How does a small protein grip a surface that is part grease and part charge? At this site, a methionine-rich helix offers flexible, nonpolar side chains, while the neighbouring loops present arginines, aspartates and exposed backbone. A binder has to cover the first without stranding the polar groups of the second.

The target is a flavodoxin-like domain-containing protein from Selenomonadaceae: MGNDIAVIYSSRTGNTKKVAERLAEALDASCHSVKDTSAVPEGATLCIGTWIDRGTADAAAKKYIESLRGRRVFIYGTLGAEPDSEHCAKCIENIRALFDPSNEILGAILVQGAIDPMLIEMFKSMPKDNVHAFTEENAVRYAAAASHPDENDFAQVIAAAKEALA

The starting design, our first baseline, is a 67-residue minibinder: RTAAQMFAPFEAAALPDDLEKFEPIIKQFKAELASGKDSPELQERVRKFLEKFLKARYGNYPEDLHQ

Structure prediction before any mutation:
Amino acid sequence: MGNDIAVIYSSRTGNTKKVAERLAEALDASCHSVKDTSAVPEGATLCIGTWIDRGTADAAAKKYIESLRGRRVFIYGTLGAEPDSEHCAKCIENIRALFDPSNEILGAILVQGAIDPMLIEMFKSMPKDNVHAFTEENAVRYAAAASHPDENDFAQVIAAAKEALA
Amino acid sequence: RTAAQMFAPFEAAALPDDLEKFEPIIKQFKAELASGKDSPELQERVRKFLEKFLKARYGNYPEDLHQ
Repeated sequence: MGNDIAVIYSSRTGNTKKVAERLAEALDASCHSVKDTSAVPEGATLCIGTWIDRGTADAAAKKYIESLRGRRVFIYGTLGAEPDSEHCAKCIENIRALFDPSNEILGAILVQGAIDPMLIEMFKSMPKDNVHAFTEENAVRYAAAASHPDENDFAQVIAAAKEALA
Repeated sequence: RTAAQMFAPFEAAALPDDLEKFEPIIKQFKAELASGKDSPELQERVRKFLEKFLKARYGNYPEDLHQ
């Protein structure tokens, strides 16, 4: 009874969708894009996935989150920064704040995802003093992120979800 | 980098809804590049556009991109 779980995702480049698909498989749950939630079971506990856009949930995820009342939710998502960073923690705080207080947030986790290759190409055209410039330091970070989300990231999200939903 | 090289990311990419305001200038650059022009003047205009686009899309919020 209250065991129905649905996995929802908002994804631009596929990073968050990859996590959502692996999570849904692990939970034996249906998987839905935030753009089409018509098949989400009524009353299901929601695993809501977002990518980080300017320090918080992306616009589509934010709109969906702000519509929710009285739900049980688990938050997951992807960002370009390191998951153990202070920025990641601030992003989680910002996402939690989007929910109406009537909702119960069971847990939250963000994992790293690849930086959009289109953006990296644009950064290469920037002058060195631009905040987005393609510096050697930034190239190392972009390369480190390029393999994410990986199997370790999926396992961490799945473990966090199972603990929160238990 | 040539103007075509700098503009390449926009040849196939769909824009997010909040950035559709850039569609007219992107269409204009596509037309100018199709005409075979690739002058230093066009290169500078494309670079200036990229700076404006990145600022509009990401602002000066390096925590999402560099941390």

Every structure and outcome here is computed from models of the interface, and none is measured.

## Round 1: Position 61

Is the tyrosine 61 to asparagine variant worse at binding than the baseline?

Prediction: No, they're comparable. In the binder's tail loop, Tyr61 rests against the target's Arg54 and His87, whereas the smaller asparagine finds no lasting partner. Binder Asp64 also loses a hydrogen bond, but binder His66 picks up the target's Gly80, which may compensate. The baseline stays.

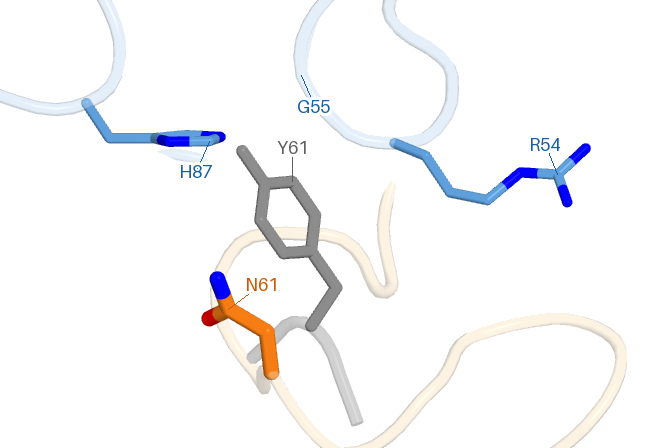
Tyrosine 61 to asparagine near target Arg54, Gly55 and His87, with the old side chain gray, the new one orange and target residues blue. Throughout, dashed lines are the polar contacts of just the one model drawn; the description keeps to bonds found in a majority of the models.

## Round 2: Position 66

Is histidine 66 to glutamine something we'd regret ordering?

Prediction: Not really; binding is about unchanged. Neither side chain makes steady contact from this spot in the tail, so one idle polar group seems to replace another. The baseline keeps histidine.

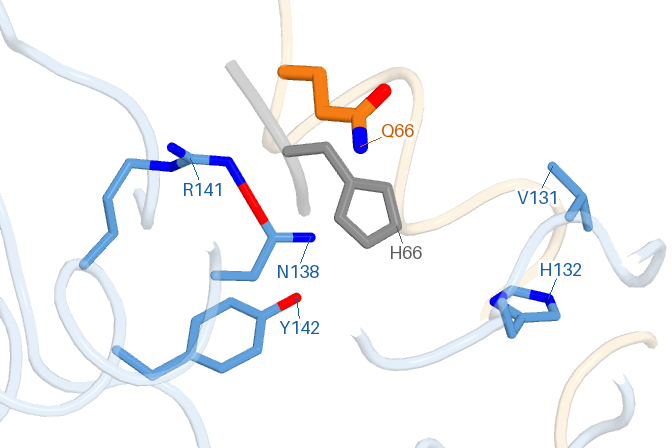
Histidine 66 to glutamine, with target Val131, His132 and Arg141.

## Round 3: Positions 62 and 66

Would proline 62 to lysine, together with histidine 66 to tyrosine, raise or lower binding?

Prediction: Raise it, by a wide margin. Binder Pro62 lies against the target's Val131. Lysine lets go, and the new Tyr66 takes over that contact. The whole pose shifts, bringing binder Ala12 onto target Met118 and binder Leu15 onto target Arg12.

An aromatic ring suits a nonpolar partner like valine, and removing proline may free the tail to settle differently, but we cannot divide the credit. Both changes enter the baseline.

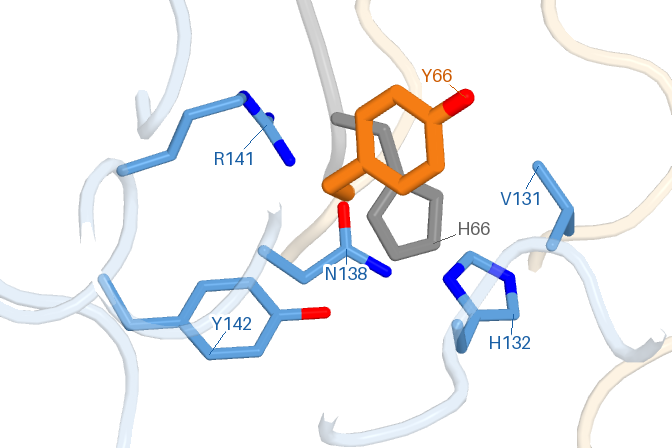
Histidine 66 to tyrosine, with target Val131, His132 and Arg141.

## Round 4: Position 47

If arginine 47 to glutamine were the only difference from the baseline, would binding remain the same?

Prediction: No, it would decrease. From the binder's third helix, Arg47 hydrogen-bonds to the backbone of target Ser125 and leans on target Pro127. Glutamine keeps the bond but loses the packing, so arginine's length probably matters. The salt bridge from binder Asp17 to target Arg54 also goes. Arginine stays.

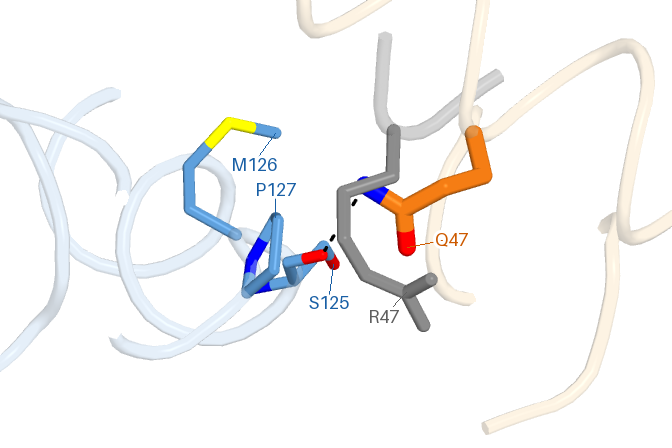
Arginine 47 to glutamine beside target Ser125, Met126 and Pro127.

## Round 5: Position 9

Does the proline 9 to leucine variant bind less well than the baseline?

Prediction: Yes, less well. In the binder's first helix, either residue touches the target's Glu121 and Met122. Leucine adds no partner, and the neighbouring binder Phe10 loses target Met122. That loss is the one visible cost, though it need not be the cause. The change is set aside.

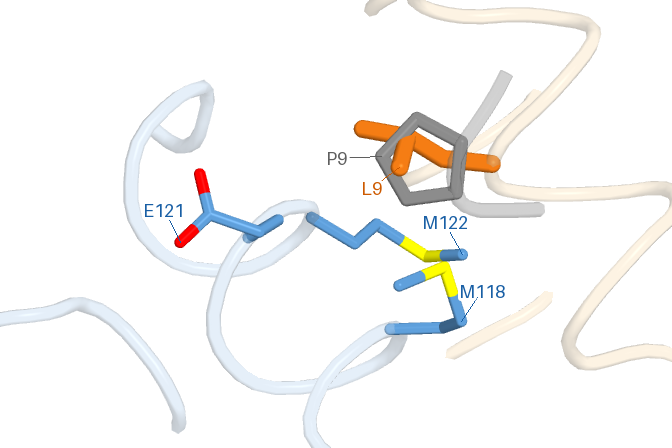
Proline 9 to leucine against target Met118, Glu121 and Met122.

## Round 6: Positions 13 and 58

Would we regret ordering alanine 13 to valine along with tyrosine 58 to phenylalanine?

Prediction: No, the pair improves binding. In the binder's first helix, Ala13 packs only against target Met118, while valine reaches Leu119 and Met122 as well. In the third helix, Phe58 keeps tyrosine's contact with target Leu119 without the hydroxyl.

Both changes plausibly suit this greasy stretch, though neither is tested alone and the pose moves again. Both are carried forward.

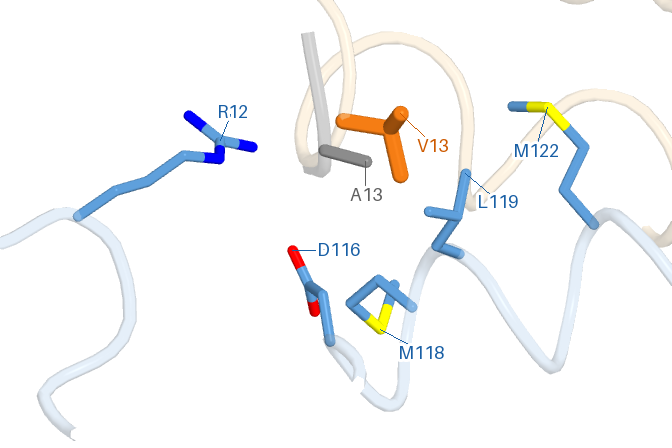
Alanine 13 to valine, facing target Met118, Leu119 and Met122.

## Round 7: Position 54

Should leucine 54 to proline strengthen or weaken binding?

Prediction: Weaken it severely. Binder Leu54 sits against the target's Met122, Phe123 and Met126, and with proline the complex can no longer be modelled with confidence. Proline lacks the backbone NH that a helix relies on, so it probably distorts the third helix as well as giving up leucine's reach. Leucine stays.

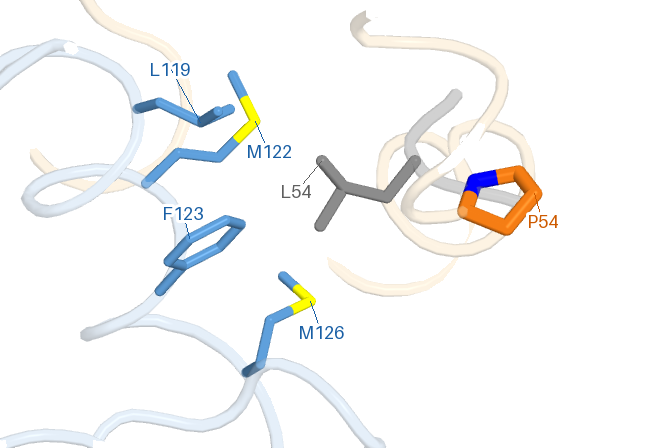
Leucine 54 to proline, laid onto the earlier design's pose, with target Met122, Phe123 and Met126.

## Round 8: Position 9

With proline 9 to leucine as the only difference from the present baseline, would binding hold steady?

Prediction: No, it would increase. Proline now touches the target's Met118, Glu121 and Met122, and leucine keeps just the last two. Binder Phe10 again loses target Met122, while binder Asp17 regains its salt bridge to target Arg54.

The local contacts do not explain the reversal from round 5. Since then the baseline has acquired Val13 and Phe58 and shifted its pose, so the value of a change evidently depends on its surroundings. Leu9 joins the baseline.

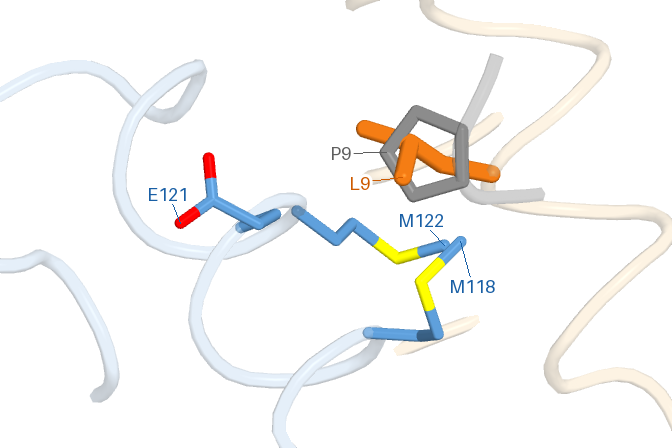
Proline 9 to leucine, with target Met118, Glu121 and Met122.

## Round 9: Position 54

Is the leucine 54 to phenylalanine variant a poorer binder than the baseline?

Prediction: Yes, poorer. Of leucine's three target partners, the ring keeps Phe123 and loses both Met122 and Met126. Binder Val13 also slips off target Met122. Phenylalanine is amply hydrophobic, so the trouble is probably the shape of a large, flat ring in this space. The baseline stands.

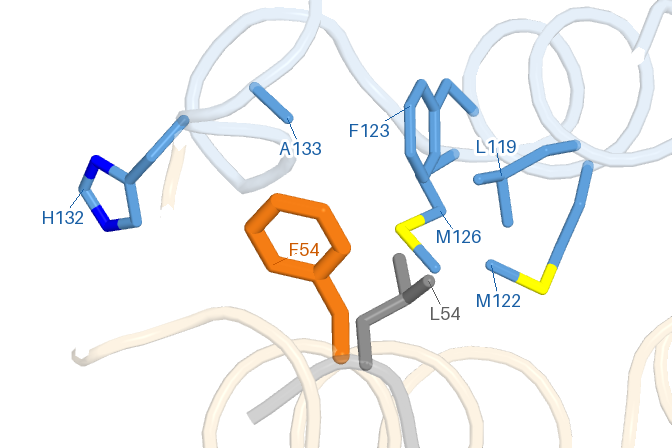
Leucine 54 to phenylalanine among target Met122, Phe123 and Met126.

## Round 10: Positions 15 and 67

Is leucine 15 to tryptophan, paired with glutamine 67 to arginine, an order we'd regret?

Prediction: Probably; binding gets much worse. In the loop after the binder's first helix, Trp15 keeps leucine's contact with target Arg12 and adds target Trp51. At the tail's tip, Gln67 nestles against the target's Leu79, Gly80 and Gly113 through Ile115. Arginine gives up most of that packing and lies instead by target Arg12, Thr13 and Trp51.

Leaving the niche and bringing two positive charges together could both be costly, although the tryptophan may share the blame. Neither change is kept.

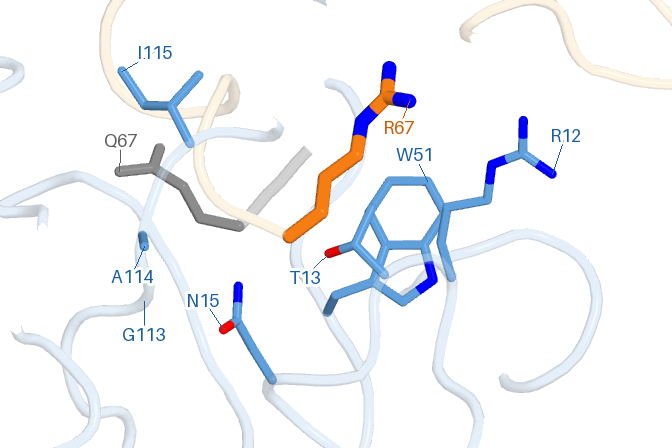
Glutamine 67 to arginine near target Arg12, Thr13, Trp51 and Ala114.

## Round 11: Positions 51 and 57

Which way would glutamate 51 to glutamine, plus arginine 57 to phenylalanine, move binding?

Prediction: Down, and steeply. Both sit in the binder's third helix. Gln51 still packs against target Met126 and Pro127, escapes a like-charge encounter with target Asp129, and hydrogen-bonds to target Asn130. Phe57, however, hardly grazes the target, forfeiting arginine's salt bridge to target Asp53.

The bridge from binder Asp17 to target Arg54 disappears too. Lost charge pairing is the likelier cause, but the two changes are not separated, and both are dropped.

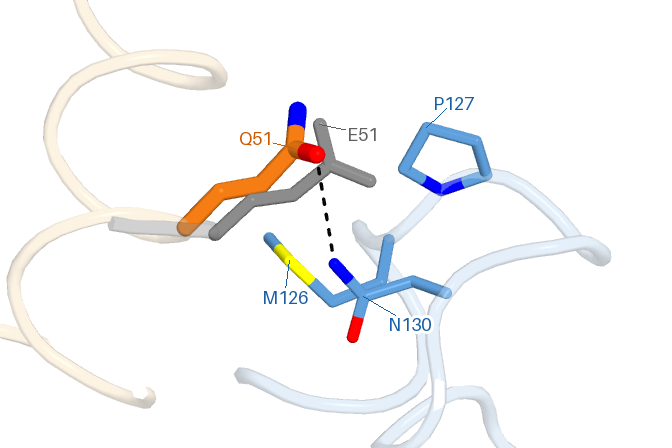
Glutamate 51 to glutamine beside target Met126, Pro127 and Asn130.

## Round 12: Position 5

If glutamine 5 to glutamate were the sole change, would binding stay where it is?

Prediction: No, it would rise. Neither residue, in the binder's first helix, has steady contact with the target, so direct contacts do not explain the gain. Glutamate near a helix's amino end can stabilize it, and binder Lys62 is no longer close to the like charge of target Arg141, but either explanation is conjecture. Glu5 is carried forward.

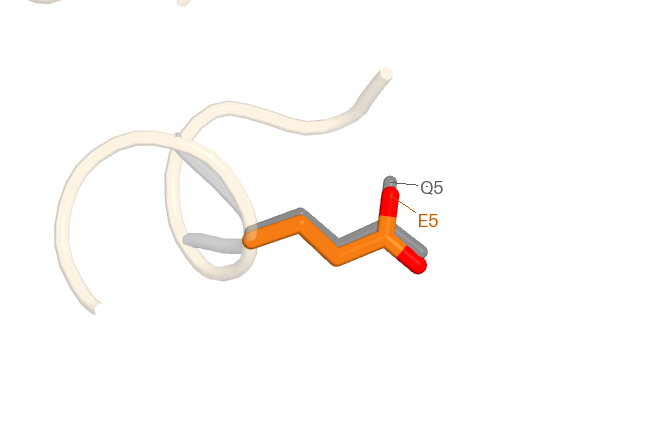
Glutamine 5 to glutamate, with no target residue close enough to be drawn.

## Round 13: Position 67

Does the glutamine 67 to phenylalanine variant bind more weakly than the baseline?

Prediction: Yes, more weakly. Phenylalanine keeps the same packing partners and the hydrogen bonds from the binder's backbone to target Asn15 and Thr78. Next door, though, binder Tyr66 loses its backbone hydrogen bond to target Thr13. A niche lined with so much backbone may suit a slender amide better than a rigid ring. Glutamine stays.

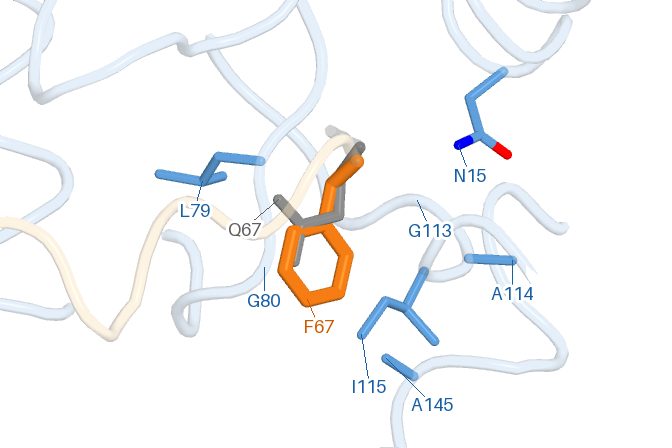
Glutamine 67 to phenylalanine among target Leu79, Gly80, Gly113 and Ile115.

## Round 14: Position 67

Would ordering glutamine 67 to glycine be cause for regret?

Prediction: Probably; binding declines. The backbone still bonds to target Asn15 and Thr78, but all of glutamine's packing vanishes, and binder Tyr66 again loses its bond to target Thr13. Backbone anchoring apparently cannot make up for an empty niche. The baseline is unchanged.

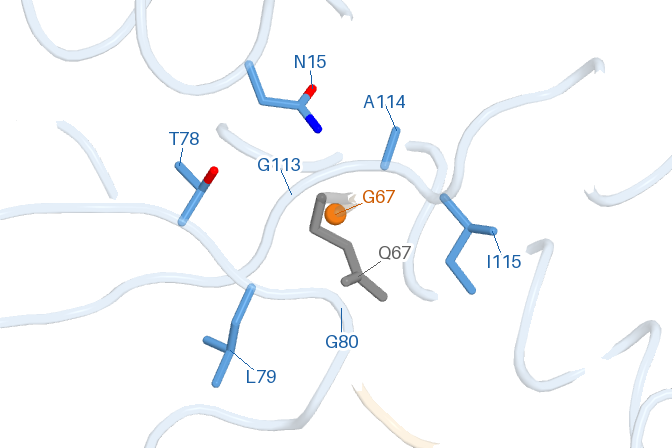
Glutamine 67 to glycine, with target Asn15, Thr78, Leu79 and Gly113.

## Round 15: Position 9

Would we expect leucine 9 to alanine to raise or lower binding?

Prediction: Lower it, substantially. Alanine still touches target Met122 but no longer reaches target Glu121. Far away in the tail, binder Tyr61 comes off target Arg54 and Gly55. In this pose, a methyl group seems too small to seat the first helix, and the effect may spread across the interface. Leucine stays.

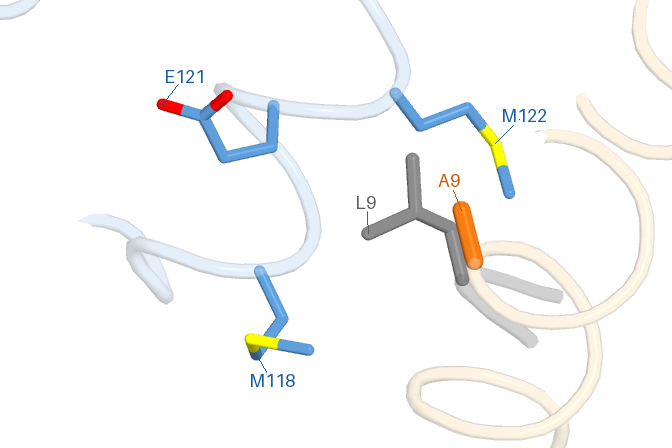
Leucine 9 to alanine opposite target Met118, Glu121 and Met122.

## Round 16: Positions 54 and 67

If leucine 54 to isoleucine and glutamine 67 to alanine were the only differences, would binding be the same?

Prediction: No, it would fall. Ile54 retains all three of leucine's partners and adds target His132. Ala67 keeps the backbone bonds but packs only against target Leu79 and Gly113. An underfilled niche would agree with the glycine result, yet isoleucine is less comfortable in helices and could contribute. Neither is adopted.

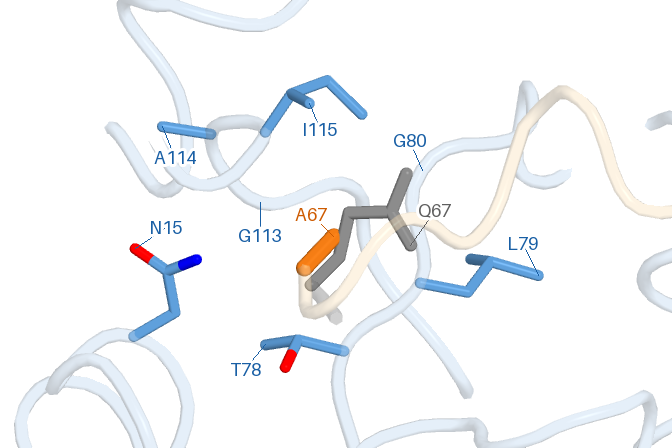
Glutamine 67 to alanine, with target Leu79, Gly113, Ala114 and Ile115.

## Round 17: Positions 63 and 66

Is the variant with glutamate 63 to tyrosine and tyrosine 66 to aspartate worse at binding than the baseline?

Prediction: Yes, much worse. Binder Glu63 touches target Ala81, while tyrosine there finds no stable partner. Binder Tyr66, which has moved since round 3, now lies against the target's Arg12, Trp51, Asp116 and Leu119, with a backbone hydrogen bond to Thr13. Aspartate trades all this for packing on target Ile52 and a hydrogen bond to target His87.

Losing so broad an aromatic contact is the likely cost, though the pairing leaves that unproven. Both changes are discarded.

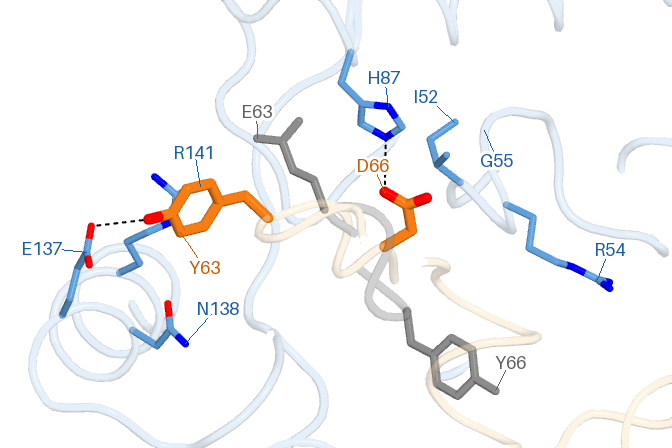
Tyrosine 66 to aspartate and glutamate 63 to tyrosine, with target Ile52, Arg54, Gly55 and His87.

## The resulting design

The best design is the baseline from round 12: RTAAEMFALFEAVALPDDLEKFEPIIKQFKAELASGKDSPELQERVRKFLEKFLKARFGNYKEDLYQ

It differs from the start at Glu5, Leu9, Val13, Phe58, Lys62 and Tyr66. It is predicted to bind far better, with a confidently modelled interface.

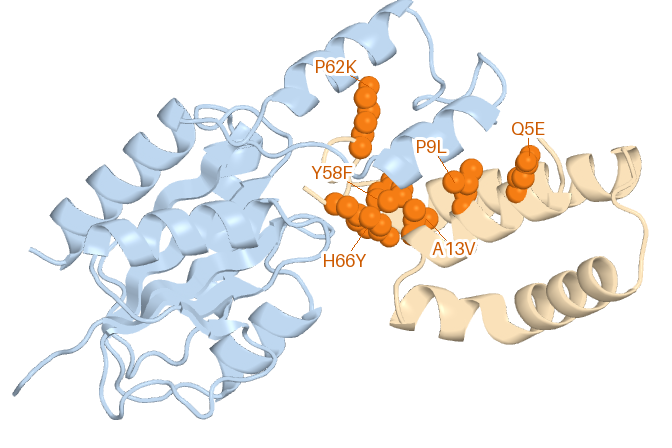
The final complex, with the target pale blue, the binder pale orange and the side chains that differ from the start as orange spheres.

## What this target wants

The predictions favor close-fitting nonpolar cover for the target's Met118, Leu119, Met122, Phe123 and Met126. Binder Leu9, Val13, Leu54 and Phe58 supply much of it, helped by Leu50, Phe53 and Leu65, which are never varied. Position 54 does best with leucine and poorly with proline or phenylalanine. Position 9 prefers leucine to alanine, but prefers it to proline only once Val13 and Phe58 are present.

At the rim, the predictions favor long or charged side chains: binder Arg47 reaching target Ser125 and Pro127, and probably binder Arg57 and Asp17 pairing with target Asp53 and Arg54. Glutamate is preferred at binder position 5, for reasons that remain unclear.

In the tail, they favor tyrosine at 66, on the evidence of paired changes, and glutamine at 67, filling the niche by target Leu79 and Gly113. Avoid emptying that niche, putting a ring in it, or, less certainly, placing a positive charge there near target Arg12.